# Side-chain changes in a minibinder against Spiroplasma ATP synthase subunit epsilon

A proline in a short loop marked one side of the binding site on the target, the epsilon subunit of Spiroplasma F0F1 ATP synthase. Beside it lay largely hydrophobic strands bordered by charged loops. None of the binders described here was made or assayed; all structures and binding effects were computed.

Target sequence: MQLTKLKIITPDEIYIDDLEVEYVNVRTADGQITVYANHSPVVSTLLIGDMKYEINGVIKYIHLHRGIIQVSKDQVKILTQRLYEVNEKGQRIKK

Starting binder, 85 residues: DGENVVKFAKSLYEMLVDVAEEAKAGKIKYSRAVKIMAALVEMAEGAKQIAENEGDKEAAEIIKEFIEEMKKLLAEIEELAREEQ

Computed backbone of the complex, before any changes:
């Protein structure tokens, strides 16, 4: 299975830098999308809310604030003002 | 820190340039590109405010320069959007 690369940047840090993931699921102003490798190009504003991605069979969840997503052939780039990690129920987890 | 907030603003600028190029190539409607680019400018203004709140005048000045270039390109695409009828 071909992977896509996830990059997530905030003003405080490069939170994730080219991490190979199976997919990314985010809520955008134009609808909820799931991005696998070779997804068609997309640029959209993000809704405030939870995103998820899967790596090595493990699903990770992140709460995103205002942001932009840019999808290209082999990369998903997310720029957000801030974020925090959450569990599948949307509850903030330490880290 | 000022290095990270400047990198964030630079990434906003680079994405804005990409959106403008896609609009000119006909891949996105100009009106949609304007909305996305406006959001990117607003995020860059927020980044500048963060630098100012931290007292990092050098970072704030660098981000201001990115914002000026971003607004210039946005204005160009806004003009093209008005001509798109």
């Amino acid at each position: 299975m071909q992977l896509t690369k996830l990059k997530i940047i905030t003003p405080d840090e490069i939170y994730i830098d080219d991490l190979e993931v199976e997919y990314v699921n985010v809520r955008t102003a134009d609808g909820q999308i799931t991005v696998y490798a070779n997804h068609s190009p997309v640029v959209s504003t993000l809704l405030i809310g939870d995103m998820k991605y899967e790596i090595n069979g493990v699903i990770k969840y992140i709460h995103l604030h205002r942001g932009i997503i840019q999808v290209s052939k082999d990369q998903v780039k997310i720029l957000t003002q801030r974020l925090y990690e959450v569990n599948e129920k949307g509850q903030r987890i330490k880290k | 820190d000022g290095e990270n907030v400047v990198k964030f603003a630079k990434s906003l600028y680079e994405m804005l340039v990409d959106v403008a190029e896609e609009a000119k190539a006909g891949k996105i409607k100009y009106s949609r590109a304007v909305k996305i680019m406006a959001a990117l400018v607003e995020m860059a203004e927020g980044a500048k405010q963060i630098a100012e709140n931290e007292g990092d005048k050098e970072a704030a000045e660098i981000i201001k320069e990115f914002i000026e270039e971003m607004k210039k390109l946005l204005a160009e695409i806004e003009e093209l959007a008005r001509e798109e009828q």

The binder met the target with two helices. Helix 1 ran from target Pro11 across Leu79 to Gln70, while helix 2 reached from target Asp30 and Val43 over Ile68 and back to Pro11. Each candidate was built from, and compared with, the best design so far, called the reference.

## 1. F8V

Binder Phe8, in helix 1, rested against target Ile9, Thr10, Pro11, Leu79 and Thr80. Introduced into the starting design, F8V was predicted to impair binding. The candidate could not be placed reliably on the target. Valine was probably too small to span the Pro11 loop and the Leu79 strand.

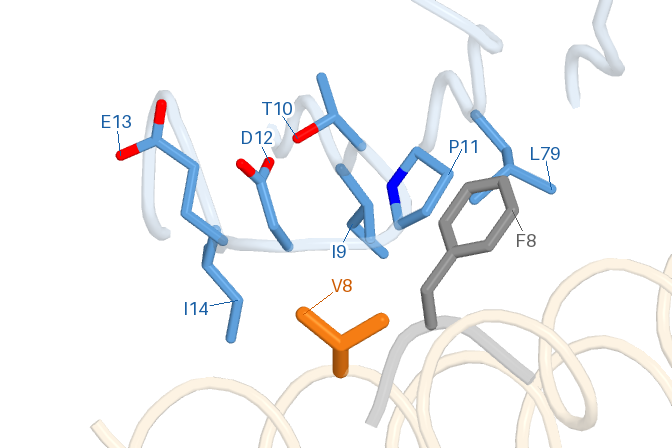
F8V, with the old side chain in gray, the new one in orange, and target residues including Ile9, Pro11 and Leu79 in blue. Dashes in these pictures mark polar contacts in a single prediction; the description keeps to bonds found in a majority of the models.

## 2. N4E+I36L

Binder Asn4, in helix 1, hydrogen-bonded to the backbone of target Asp12, and Ile36, in helix 2, contacted target Val43. The predicted binding outlook for N4E+I36L was negative. No dependable bound arrangement emerged, and the effects of the two changes could not be separated.

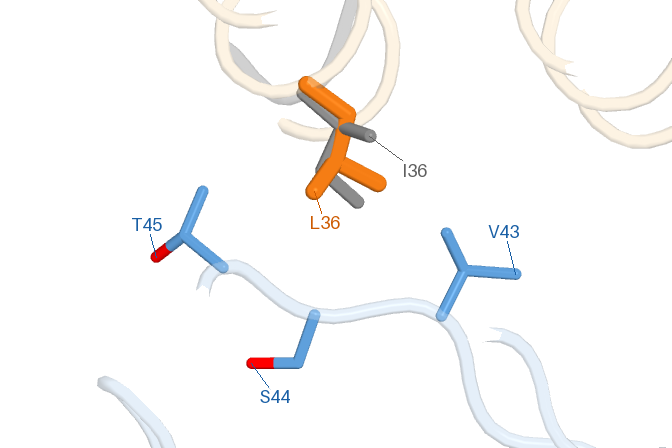
I36L beside target Val43, Ser44 and Thr45.

## 3. A39V

Binder Ala39, in helix 2, only grazed target Thr45 and Ile68. The A39V candidate was expected to bind about as well as the reference and was not retained. Valine packed against both residues and target Arg66, but binder Met15 lost contact with target Lys77, which may have offset the gain.

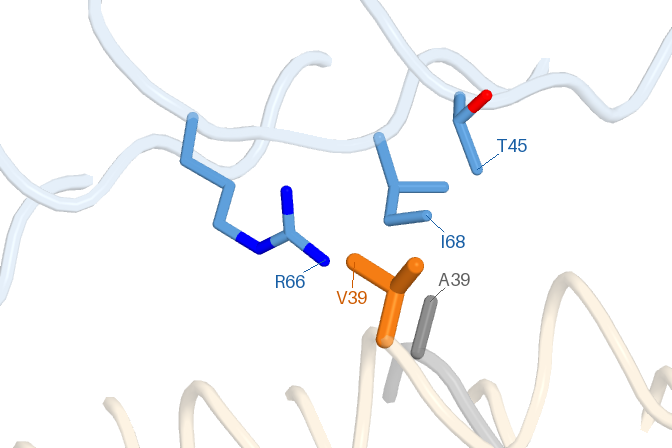
A39V among target Thr45, Arg66 and Ile68.

## 4. F8H

Histidine replaced binder Phe8, whose ring lay against target Pro11, Leu79 and their neighbours. In the reference background, this change weakened predicted binding. The binder's placement became uncertain. Taken with F8V, this suggested that the site required both bulk and hydrophobicity, which a smaller, polar ring could not supply.

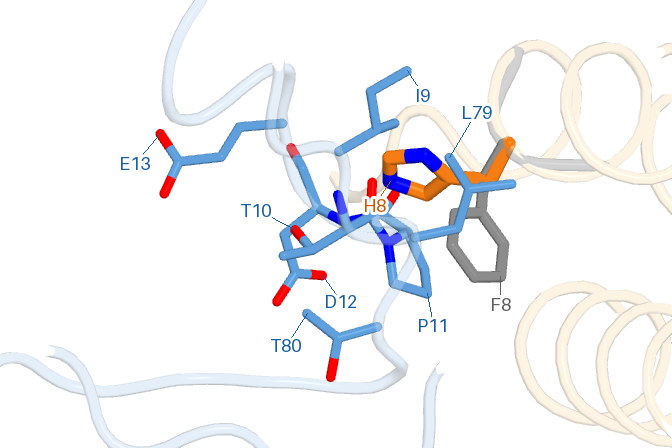
F8H laid onto the earlier design's pose, near target Ile9, Pro11, Leu79 and Thr80.

## 5. A39V+M43L

In helix 2, binder Ala39 lightly touched target Thr45 and Ile68, and Met43 lay against target Gly67 and Thr80. The computed outlook for A39V+M43L was positive, and this candidate became the reference.

Val39 contacted target Thr45, Arg66 and Ile68, while Leu43 contacted Arg66, Gly67 and Gln81. Because A39V alone had been neutral, the gain probably came from M43L, by itself or in concert with Val39. Leucine, less flexible than methionine, may have settled more readily over the glycine.

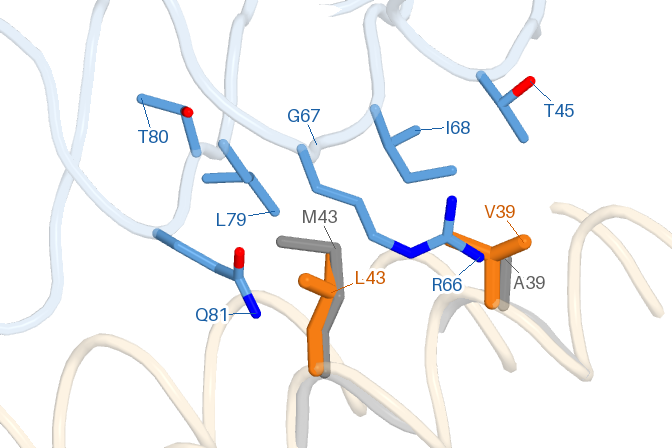
A39V+M43L with target Thr45, Arg66, Gly67, Ile68 and Gln81.

## 6. N4E+D18S

Binder Asn4 touched target Asp12 and Glu13 and hydrogen-bonded to the Asp12 backbone, while binder Asp18 only brushed target Gln70. The N4E+D18S candidate was predicted to bind less well. Glu4 kept the Asp12 contact but lost the hydrogen bond and the Glu13 contact, and Ser18 remained marginal. A carboxylate beside two acidic residues was plausibly unfavourable, although neither change was examined alone.

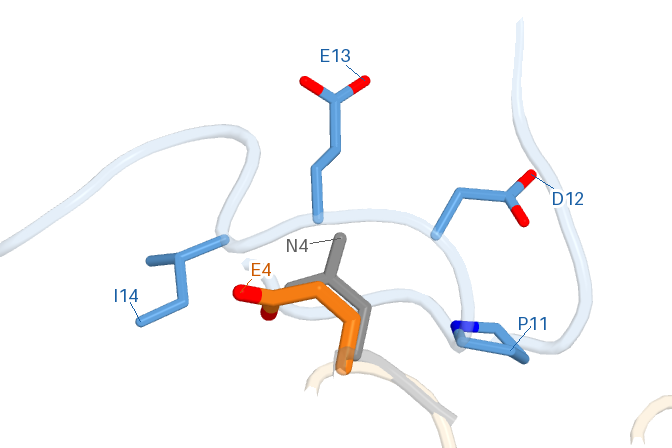
N4E near target Pro11, Asp12, Glu13 and Ile14.

## 7. L12T

Binder Leu12, in helix 1, leaned on target Leu79. Placed in the reference, L12T greatly strengthened predicted binding and was carried forward. Thr12 made only slight contact with Leu79, and binder Leu43 lost its contact with target Arg66, so the contacts did not explain the gain. Relief of crowding near Leu79 was one possibility.

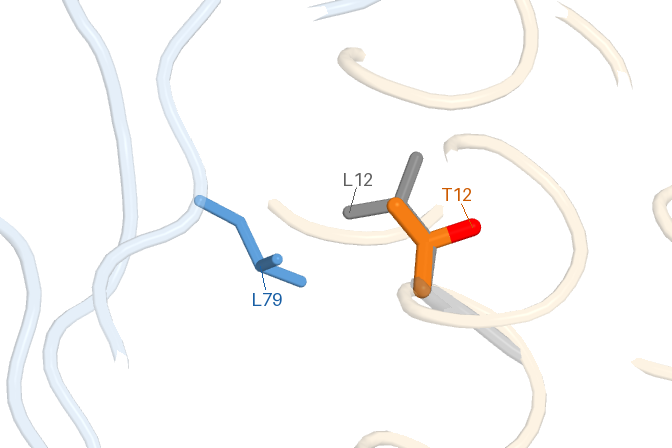
L12T opposite target Leu79.

## 8. V5T

Binder Val5, in helix 1, formed a backbone-to-backbone hydrogen bond with target Pro11. The modelled binding outlook for V5T was favourable, and the change joined the reference. Thr5 preserved the bond and also packed against the proline. Similar to valine in shape but more polar, threonine may have better suited this edge of the interface.

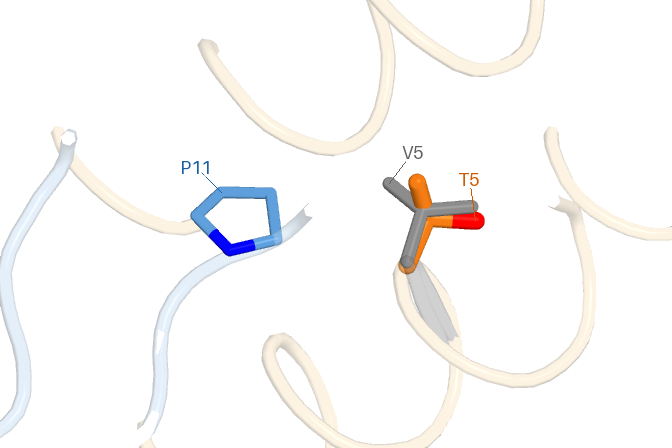
V5T next to target Pro11.

## 9. D18S+I36L

In the current reference, binder Asp18 hydrogen-bonded to target Gln70, and Ile36 rested on target Val43. The D18S+I36L candidate was expected to bind far more weakly. Ser18 kept the hydrogen bond and Leu36 added a contact with target Ser44, but binder Val19 lost its packing against Val43. The pair alone did not reveal which change was responsible.

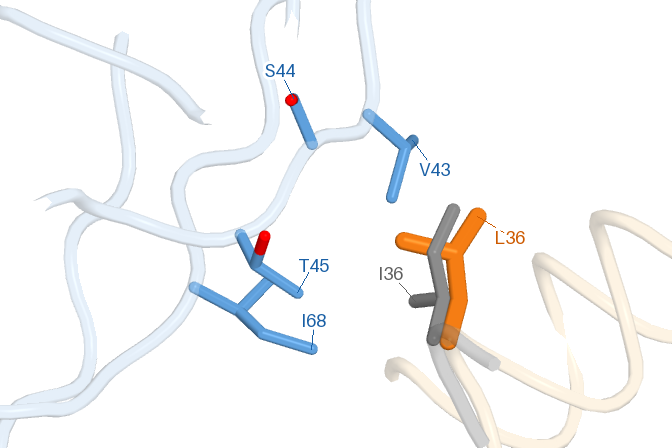
I36L with target Val43, Ser44, Thr45 and Ile68.

## 10. I36L

Binder Ile36, which contacted target Val43, was changed on its own. Introduced into the reference, I36L sharply reduced predicted binding. Leu36 touched Val43 and Ser44, while binder Thr12 lost the packing it had by then established against target Leu79. This change could account for the previous result, and it suggested that isoleucine's β-branched shape mattered beyond hydrophobicity.

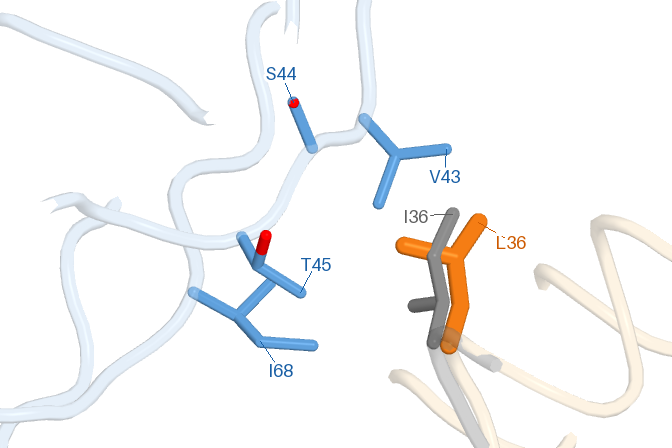
I36L facing target Val43, Ser44, Thr45 and Ile68.

## 11. L40N

Binder Leu40, in helix 2, sat against target Ile68. The predicted outlook for L40N was strongly negative. No reliable binding mode was found. An amide facing this hydrophobic side chain would probably have shed water without gaining hydrogen-bond partners.

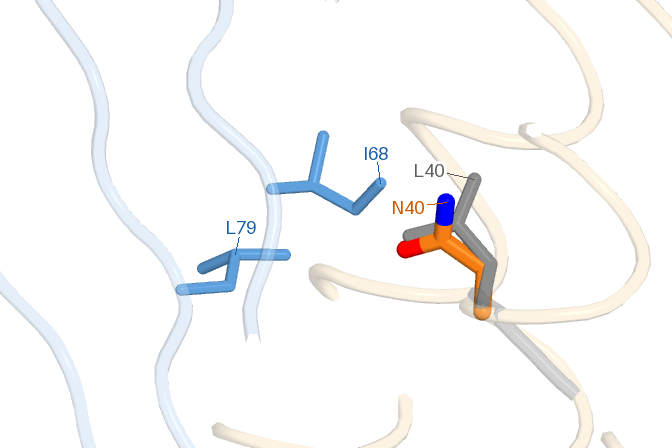
L40N superimposed on the earlier design's pose, with target Ile68 and Leu79.

## 12. A47L

Binder Ala47, in helix 2, touched target Pro11. The A47L candidate was computed to bind much less well than the reference. Its position on the target was poorly defined, possibly because the space beside the proline admitted a methyl group but not a leucine.

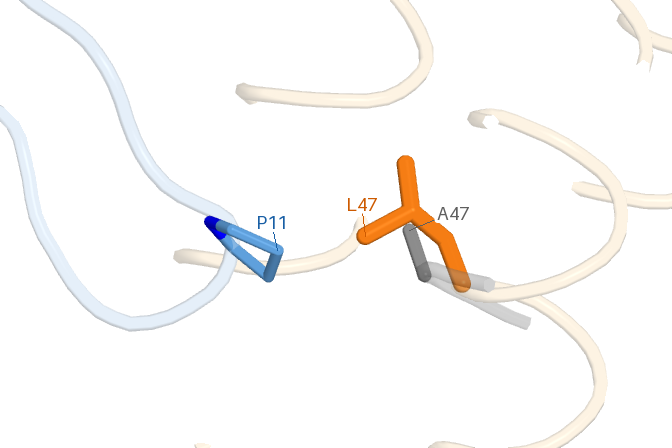
A47L beside target Pro11.

## 13. L43T

Binder Leu43 covered target Gly67 and Gln81. Substituted into the reference, L43T severely impaired modelled binding. The complex could not be predicted with confidence. Shorter and more polar than leucine or methionine, threonine likely failed to fill the space over the glycine.

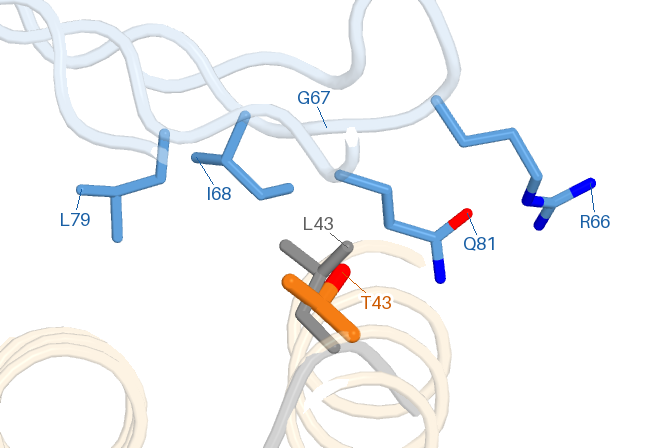
L43T near target Arg66, Gly67, Ile68, Leu79 and Gln81.

## 14. V39W

Binder Val39 nestled against target Thr45, Arg66 and Ile68. The computed binding outlook for V39W was markedly unfavourable. Tryptophan reached the same residues, but binder Glu42 no longer packed against Arg66. A site that accommodated alanine and valine apparently had too little room for an indole.

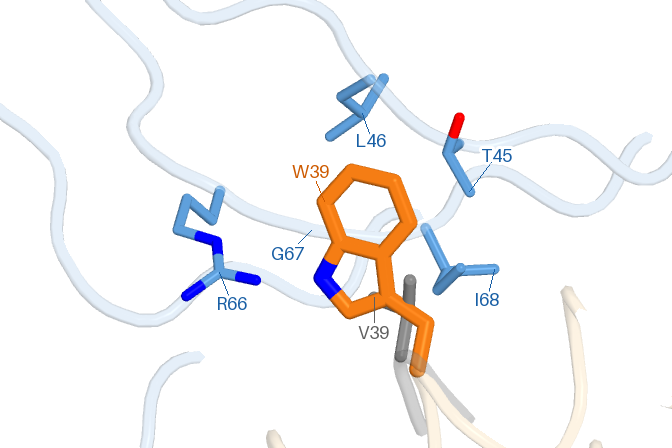
V39W among target Thr45, Leu46, Arg66, Gly67 and Ile68.

## 15. I36L+L40N

Binder Ile36 and Leu40, one helical turn apart, contacted target Val43 and Ile68, respectively. The I36L+L40N candidate was predicted to bind far worse. Leu36 spread across Val43, Ser44 and Ile68, Asn40 only skimmed Ile68 and Leu79, and binder Val39 lost contact with target Arg66. Each change had been unfavourable alone, and leucine's broader contacts evidently offered no rescue.

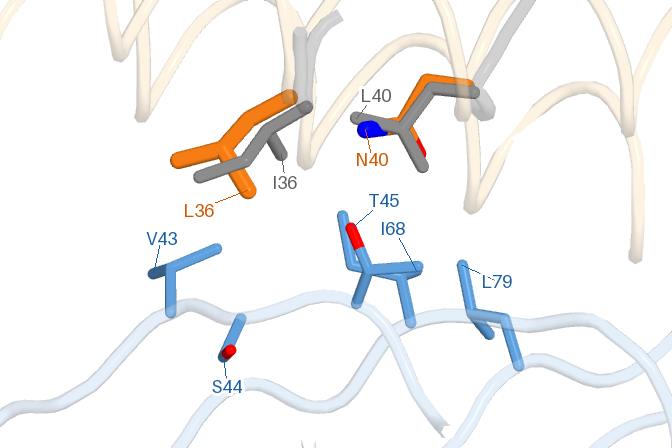
I36L+L40N with target Val43, Ser44, Ile68 and Leu79.

## 16. R32W

Binder Arg32, in helix 2, formed a salt bridge with target Asp30 and a hydrogen bond to the backbone of target Val43. Applied to the reference, R32W greatly weakened predicted binding.

Trp32 kept the hydrogen bond and lay against Asp30 and Ser44, but could not pair charges. Binder Ile36 gained contacts with target Ser44 and Ile68, whereas binder Val19 and Val39 lost theirs with Val43 and Arg66, respectively. The missing salt bridge and the shifted packing probably outweighed the new contacts.

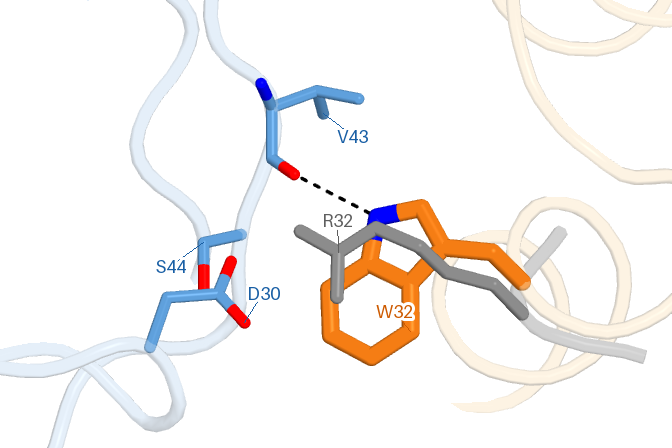
R32W beside target Asp30, Val43 and Ser44.

## Final design and target preferences

The best design was candidate 8, which carried V5T+L12T+A39V+M43L. It had a confidently modelled interface and was predicted to bind far better than the starting binder.

Final sequence: DGENTVKFAKSTYEMLVDVAEEAKAGKIKYSRAVKIMAVLVELAEGAKQIAENEGDKEAAEIIKEFIEEMKKLLAEIEELAREEQ

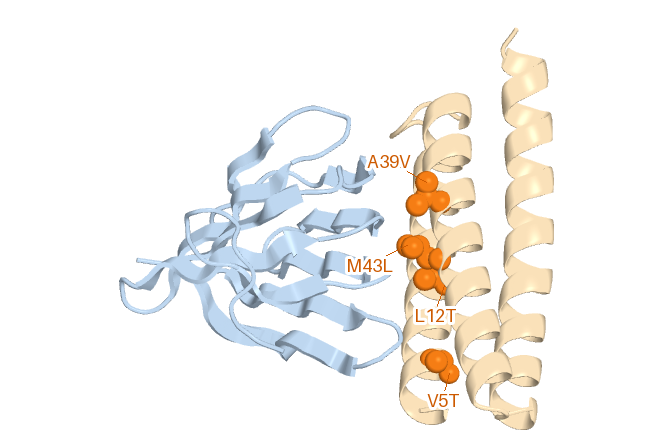
The final complex, with the target in pale blue, the binder in pale orange, and side chains that differ from the start as orange spheres.

Around target Pro11, the predictions favoured a large hydrophobic ring at binder position 8, threonine at 5 and a small side chain at 47. Binder Asn4 supplied a hydrogen bond to the same loop, although its contribution was never isolated. Against target Leu79, threonine was strongly preferred to leucine at position 12. Binder Met15 lay across the strands nearby but was not varied.

Along helix 2, the predictions favoured arginine at 32 to pair with target Asp30, isoleucine at 36 against Val43, and leucines at 40 and 43 over Ile68 and Gly67. Position 39 suited a compact residue such as valine. They argued against a smaller or polar residue at 8, short polar residues at 40 and 43, bulk at 39 and 47, tryptophan in place of the charge at 32, and even leucine at 36. Overall, this target appeared to reward a close match of size, shape and charge more than additional contacts.